# Tuning a nanobody against a phosphopantetheine attachment site

The target is a phosphopantetheine attachment site from Streptosporangiales, possibly one domain of a larger protein.

Target sequence: MPEPATGVFTLEDLRSMLRVDDADELTESTVDKEFEYLGYDSLAKYELISQLVRRHGIQISEETMVHLHTPRQAIDHINSLLAAASDNAVRS

Starting nanobody, numbered sequentially rather than by an antibody scheme: QVQLQESGGGLVQAGGSLRLSCAASGNTSGLFSYGWYRQAPGKEREFVAAIFSSGNTSYADSVKGRFTISRDNAKNTVYLQMNSLKPEDTAVYYCASLSTGYWGQGTQVTVSS

A model of the two together, with the target as the first chain:
């Protein structure tokens, strides 16, 4: 089966970008726990942001980054940026 | 396992309306944000609308003011109300769970001029 089109960011995508051997597993049941509670520190969050630039061409503002406390918040925000980027790409 | 099933597609005259439904079944505990996408023959699939866990929504510029995404969490169903339809809205419409990457099979919408 061919892969779906790009522009969707899943919990599994987040798990793959936040590779941490000793952290609690990111799952549907932990999606509302804060990253720090799950064992992800600021370095892990900055690495996530770096990967998002490389893989999807999107950037997260400093103000927004301060407010991305949980996996749910991150997934929703990333998908909102991908939706906006898809619309801009059509116009560019 | 999650299954997404679209319904409500069909043939409609320009200026008309259709309401699409996307019913989620199976283990729906991880489903918290959804999107609608569409693909016309020979074209790339494009974003139409999204609804996030916050209740916030996003729309492609080409459908703003004409299409409305909504959800009924008790029924695990997402809707796309399409008003003032144009021939360029003709496409297969797909529902997607953004948080899990599951996609429906698609429903055909054809808008005749």
């Amino acid at each position: 089966m061919p892969e779906p089109a790009t522009g969707v960011f899943t919990l599994e995508d987040l798990r793959s970008m936040l590779r941490v051997d000793d952290a609690d597993e990111l799952t549907e049941s932990t999606v509302d726990k804060e990253f720090e509670y799950l064992g992800y520190d600021s370095l892990a969050k900055y690495e996530l942001i770096s990967q998002l630039v490389r893989r999807h061409g999107i950037q997260i503002s400093e103000e927004t980054m301060v407010h991305l406390h949980t996996p749910r918040q991150a997934i929703d925000h990333i998908n909102s940026l991908l939706a906006a980027a898809s619309d801009n790409a059509v116009r560019s | 396992q999650v299954q997404l099933q679209e319904s409500g597609g069909g043939l409609v005259q320009a200026g008309g309306s259709l309401r699409l439904s996307c019913a989620a079944s199976g283990n729906t505990s991880g489903l918290f944000s959804y999107g609608w996408y569409r693909q016309a023959p020979g074209k790339e699939r494009e974003f139409v609308a999204a609804i996030f866990s916050s209740g916030n929504t996003s729309y492609a510029d080409s459908v703003k003011g004409r299409f409305t995404i909504s959800r009924d969490n008790a029924k695990n169903t997402v809707y796309l109300q399409m008003n003032s339809l144009k021939p360029e809205d003709t496409a297969v419409y797909y529902c997607a769970s953004l948080s899990t990457g599951y996609w429906g099979q698609g429903t055909q919408v054809t808008v005749s001029s």

All structures and binding effects described here come from computer prediction, not from laboratory measurement.

## 1. S53F

The binder's Ser53, in CDR2, rests against the target's Arg72 and hydrogen-bonds to its Asp76 through both backbone and side chain. Does S53F weaken the interaction?

Yes, the predicted interaction weakens, so the starting design remains the incumbent, the best so far. The variant cannot be placed reliably on the target. Losing the serine hydroxyl may be costly in this design.

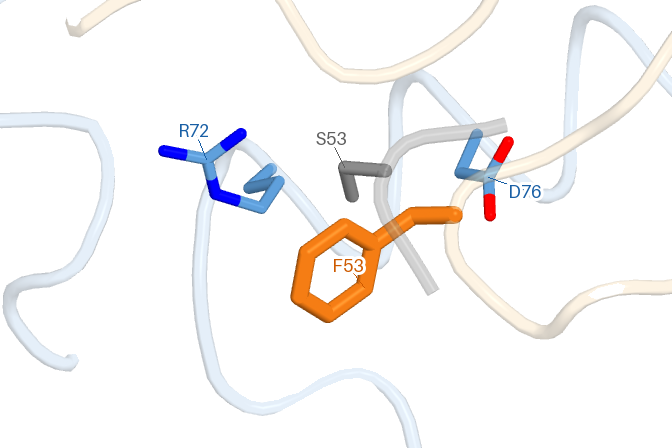
S53F beside the target's Arg72 and Asp76, with the old side chain gray, the new one orange and target residues blue. In every panel, a dashed line is a polar contact in that particular model; the discussion ignores those that don't recur across predictions.

## 2. F52W

Next door, Phe52 lies against the target's helical residues Asp76, Asn79 and Ser80. Is the effect of F52W on affinity positive, negative or null?

Negative, in the prediction, and Phe52 stays. No dependable binding geometry emerges, but tryptophan's double ring may be too large here.

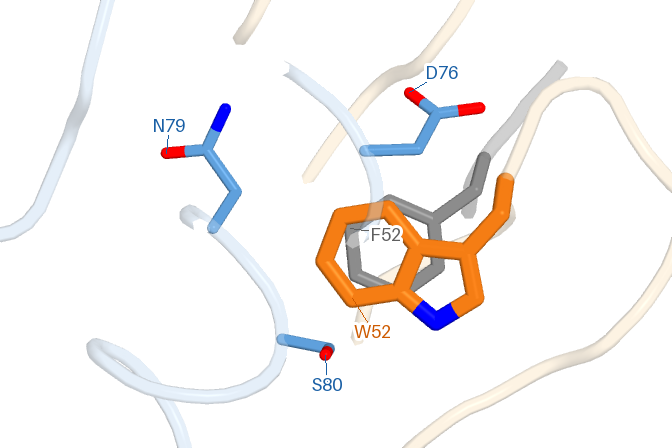
F52W with the target's Asp76, Asn79 and Ser80.

## 3. F52V

F52V replaces the same ring with a short, branched side chain. Does the binder become less sticky toward the target?

Yes, it is predicted to be far less sticky, and the variant is dropped. Its contacts are uncertain, but valine probably cannot cover the stretch of helix that phenylalanine spans.

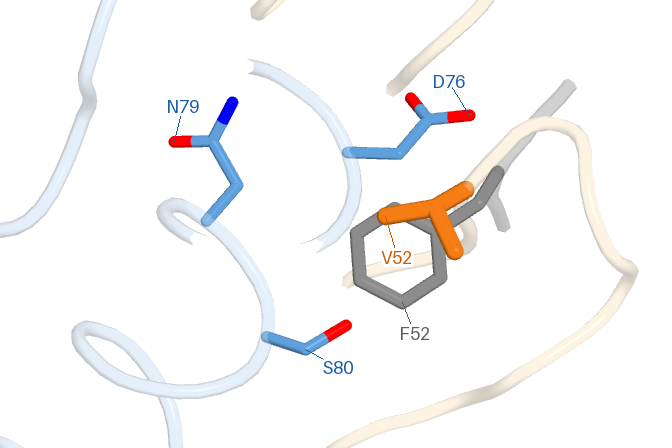
F52V with the target's Asp76, Asn79 and Ser80.

## 4. F32S

In CDR1, Phe32 nestles among the target's Val31, Arg72, Ile75 and Asp76. Compared with the incumbent, does F32S improve binding?

No, computed binding declines sharply, and Phe32 stays. The modelled complex is unreliable, though a small polar serine would likely leave this partly hydrophobic patch uncovered.

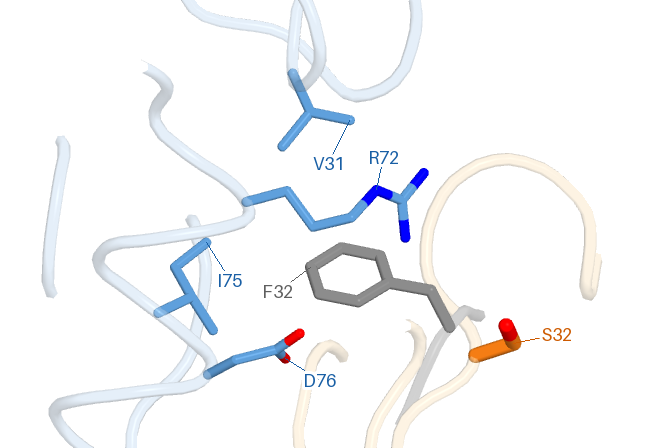
F32S among the target's Val31, Arg72, Ile75 and Asp76.

## 5. S53G

S53G removes the serine side chain that sits by the target's Arg72 and bonds to its Asp76. How does that change binding?

It erodes predicted binding, so the incumbent stands. There is no trustworthy pose to inspect, but glycine offers neither a hydroxyl nor much packing surface, and may loosen the loop.

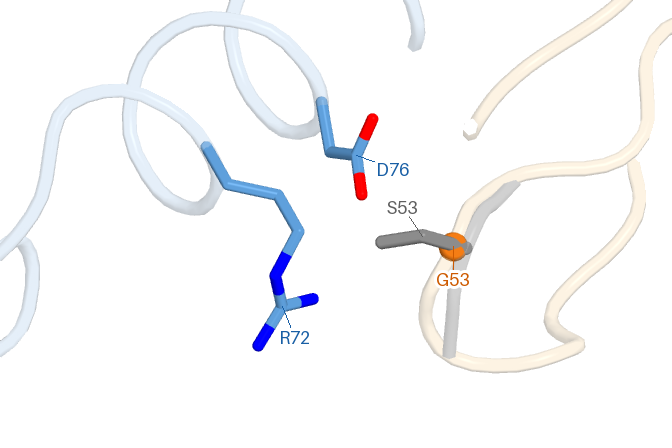
S53G beside the target's Arg72 and Asp76.

## 6. L98Y

Leu98, in CDR3, touches the target's Val8 and Asn79. How should L98Y rank against the incumbent?

About level in predicted binding, so Leu98 is retained. Tyrosine touches the same two residues, suggesting that its ring does much the same job as leucine.

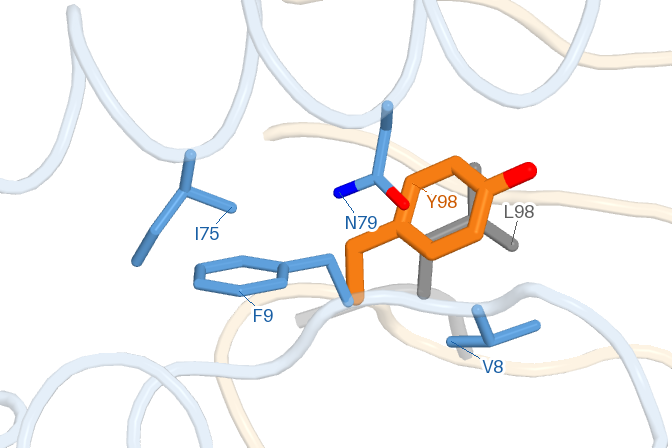
L98Y with the target's Val8, Phe9, Ile75 and Asn79.

## 7. S53K

S53K puts a positive charge where serine contacts the target's Arg72 and Asp76. Does it weaken the interaction?

Yes, the modelled interaction is weaker, and lysine is set aside. Its placement is uncertain. Repulsion from the target's Arg72 may outweigh any attraction to Asp76.

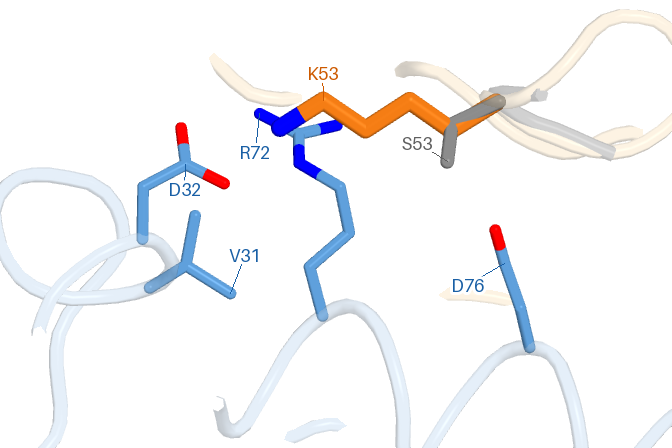
S53K laid onto the earlier design's pose, near the target's Val31, Asp32, Arg72 and Asp76.

## 8. S53R

S53R swaps that serine for arginine, facing the same target pair. Is the effect on affinity positive, negative or null?

Strongly negative, as computed, and the incumbent holds. No convincing pose appears, but a bulky cation beside the target's Arg72 could bring both crowding and repulsion.

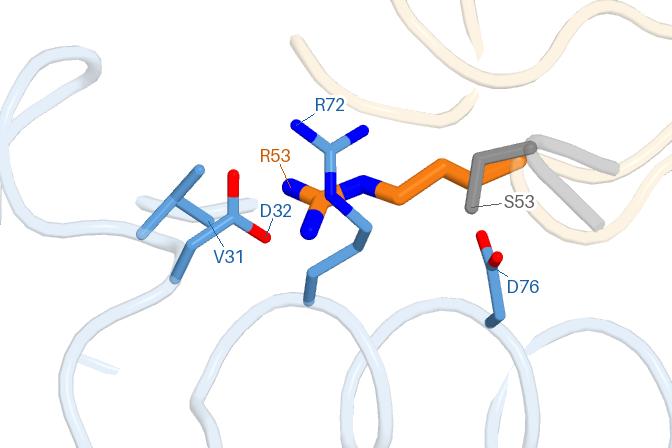
S53R laid onto the earlier design's pose, near the target's Val31, Asp32, Arg72 and Asp76.

## 9. S58Q

Ser58, in CDR2, only grazes the target's Ala83. With S58Q, does the binder become less sticky?

No, it is predicted to be stickier, and this variant becomes the incumbent. Gln58 leans on the target's Ser80 and hydrogen-bonds to its backbone. The longer side chain apparently bridges a gap that serine cannot.

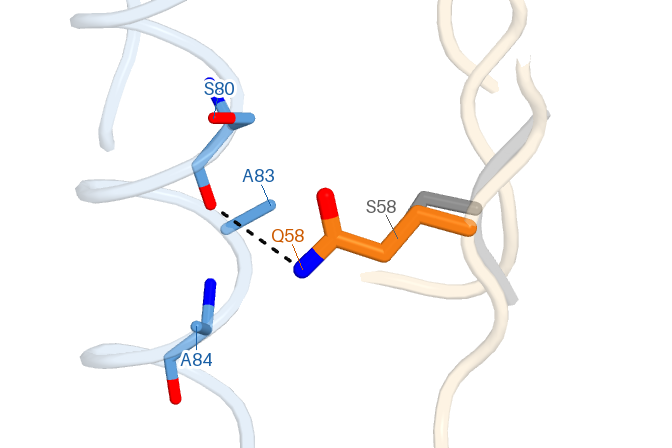
S58Q with the target's Ser80, Ala83 and Ala84.

## 10. L98K

L98K introduces a charge where leucine meets the target's Val8 and Asn79. Does it improve on the new incumbent?

No, predicted binding falls steeply, and Leu98 stays. The variant's contacts cannot be trusted, but holding a charge against the target's hydrophobic Val8 is probably unfavorable.

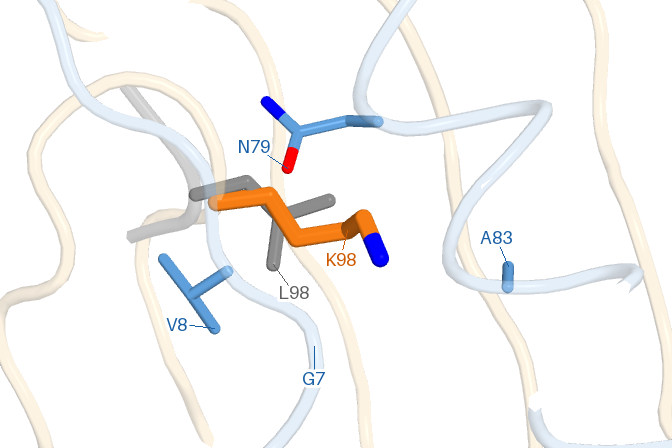
L98K laid onto the earlier design's pose, near the target's Gly7, Val8, Asn79 and Ala83.

## 11. F32I

In the incumbent, Phe32 presses against the target's Arg72, Ile75 and Asp76. How does F32I change binding?

It greatly erodes modelled binding and is discarded. Ile32 reaches only the target's Arg72. Hydrophobicity alone seems insufficient without the breadth of a ring.

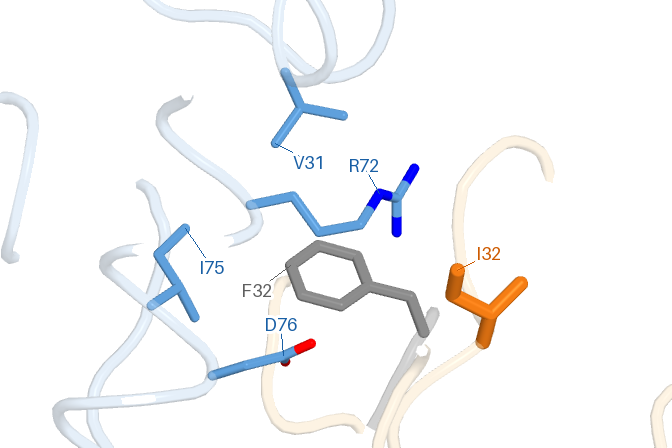
F32I among the target's Val31, Arg72, Ile75 and Asp76.

## 12. S53F with Gln58

Ser53 still touches the target's Arg72 and makes both hydrogen bonds to its Asp76. How should S53F rank against the present incumbent?

Above it in predicted binding, and the substitution is carried forward. Phe53 gives up the side-chain hydrogen bond but keeps the backbone one, and lies against the target's Arg72, plausibly a favorable pairing of ring and cation.

The same substitution lost ground in the starting design, and the only sequence difference is S58Q. Perhaps Gln58 steadies the binder enough to make the hydroxyl dispensable.

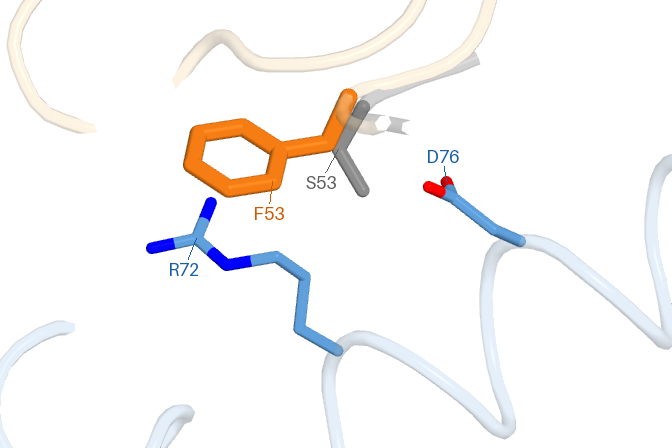
S53F beside the target's Arg72 and Asp76.

## 13. F32W

F32W enlarges the ring that contacts the target's Arg72, Ile75 and Asp76. Does it weaken the interaction?

No, the computed interaction tightens, giving a new incumbent. Trp32 covers the target's Val31, Arg72 and Ile75 and hydrogen-bonds to its Asp76. Indole likely suits this mixed patch because it combines a broad surface with an NH donor.

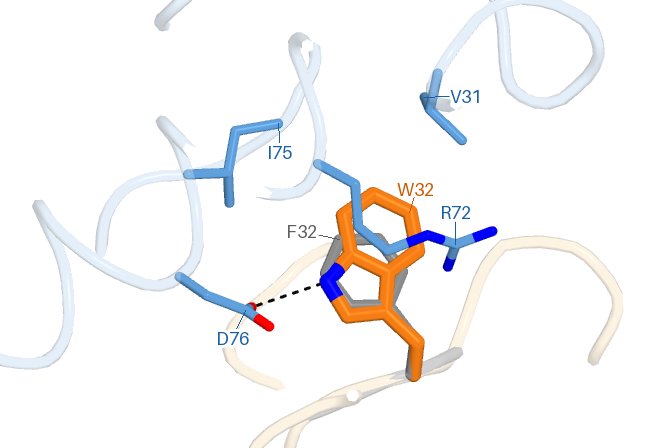
F32W among the target's Val31, Arg72, Ile75 and Asp76.

## 14. G101T

Gly101, in CDR3, just brushes the target's Val8 and Thr10. Is the effect of G101T on affinity positive, negative or null?

The predicted effect is strongly negative, so glycine stays. Thr101 settles against the target's Thr10, and the binder's Leu98 gains a backbone hydrogen bond to the target's Asn79. However, the binder's Gln58 loses its hydrogen bond to the target's Ser80. A side chain here may shift the whole binder.

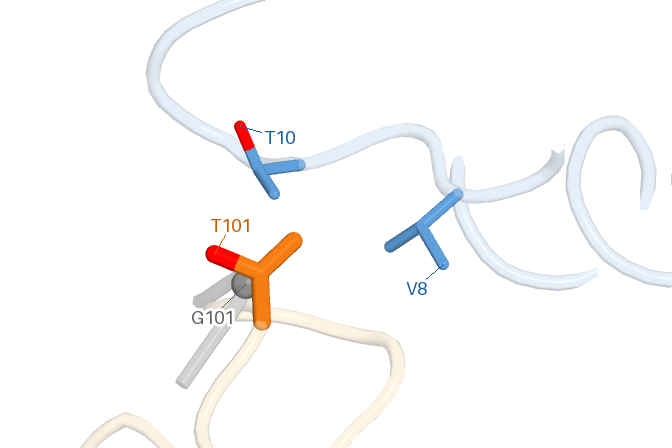
G101T with the target's Val8 and Thr10.

## 15. Y34F

Tyr34, in CDR1, makes no consistent contact with the target. Does Y34F, which removes its hydroxyl, make the binder less sticky?

No, it is predicted to be about equally sticky, and Tyr34 is kept. Phe34 also lacks a regular partner. Elsewhere, the binder's Ser29 gains a hydrogen bond to the target's Glu28, and the binder's Glu46 meets the target's Val90, without evident benefit.

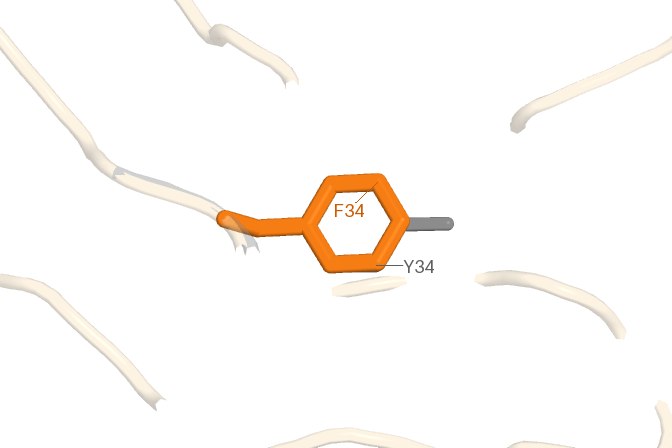
Y34F, with no target residue close enough to draw.

## 16. L98F

Leu98 now rests only on the target's Asn79. Does L98F improve binding over the incumbent?

No, expected binding is on a par, and leucine remains. Phe98 touches the target's Val8 as well as Asn79, but leucine apparently already supplies enough nonpolar bulk.

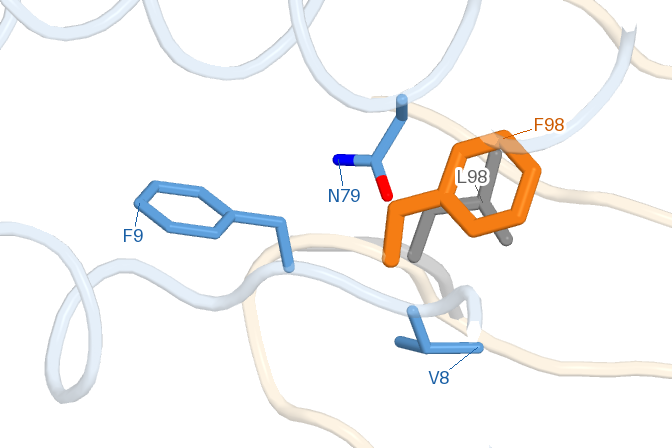
L98F with the target's Val8, Phe9 and Asn79.

## 17. G101Y

G101Y adds a large ring where glycine skims the target's Val8 and Thr10. How does it change binding?

It erodes predicted binding and is not adopted. Tyr101 contacts the target's Thr6 and Val8. As with threonine, the binder gains a hydrogen bond from its Leu98 backbone to the target's Asn79 and loses one from its Gln58 to the target's Ser80, seemingly a poor trade.

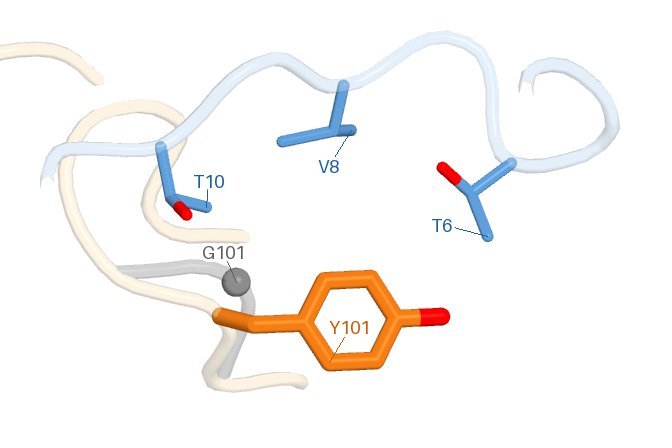
G101Y with the target's Thr6, Val8 and Thr10.

## What this target wants

The best design combines F32W, S53F and S58Q: QVQLQESGGGLVQAGGSLRLSCAASGNTSGLWSYGWYRQAPGKEREFVAAIFFSGNTQYADSVKGRFTISRDNAKNTVYLQMNSLKPEDTAVYYCASLSTGYWGQGTQVTVSS

It is predicted to bind far better than the starting nanobody, with moderate confidence in the modelled interface.

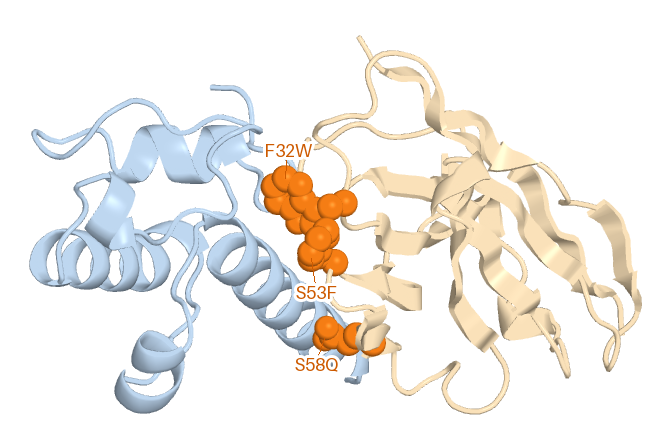
The final complex, with the target pale blue, the binder pale orange and side chains that differ from the start as orange spheres.

The predictions favor aromatic side chains along the target's helical surface from Arg72 to Ser80. Binder position 32 does best with tryptophan, which adds a hydrogen bond to broad packing. Position 52 prefers phenylalanine to either tryptophan or valine. Position 58 benefits from glutamine's polar reach to the target's Ser80, and phenylalanine at 53 is favored once that glutamine is present. Position 98 accepts leucine or an aromatic ring about equally.

Other modelled contacts are untested by substitution. The binder's Ser33 hydrogen-bonds to the target's Asp76, its Phe47 rests on the target's Ala83, and its Ser99 pairs backbones with the target's Leu11. Its Asp61 forms a salt bridge with the target's Arg91 and a backbone hydrogen bond to the like-charged Asp87.

The predictions argue against shrinking binder positions 32 or 52, putting glycine at 53, or placing positive charge at 53 or 98. They also favor keeping glycine at 101, where both larger residues gain local contact but cost a hydrogen bond elsewhere.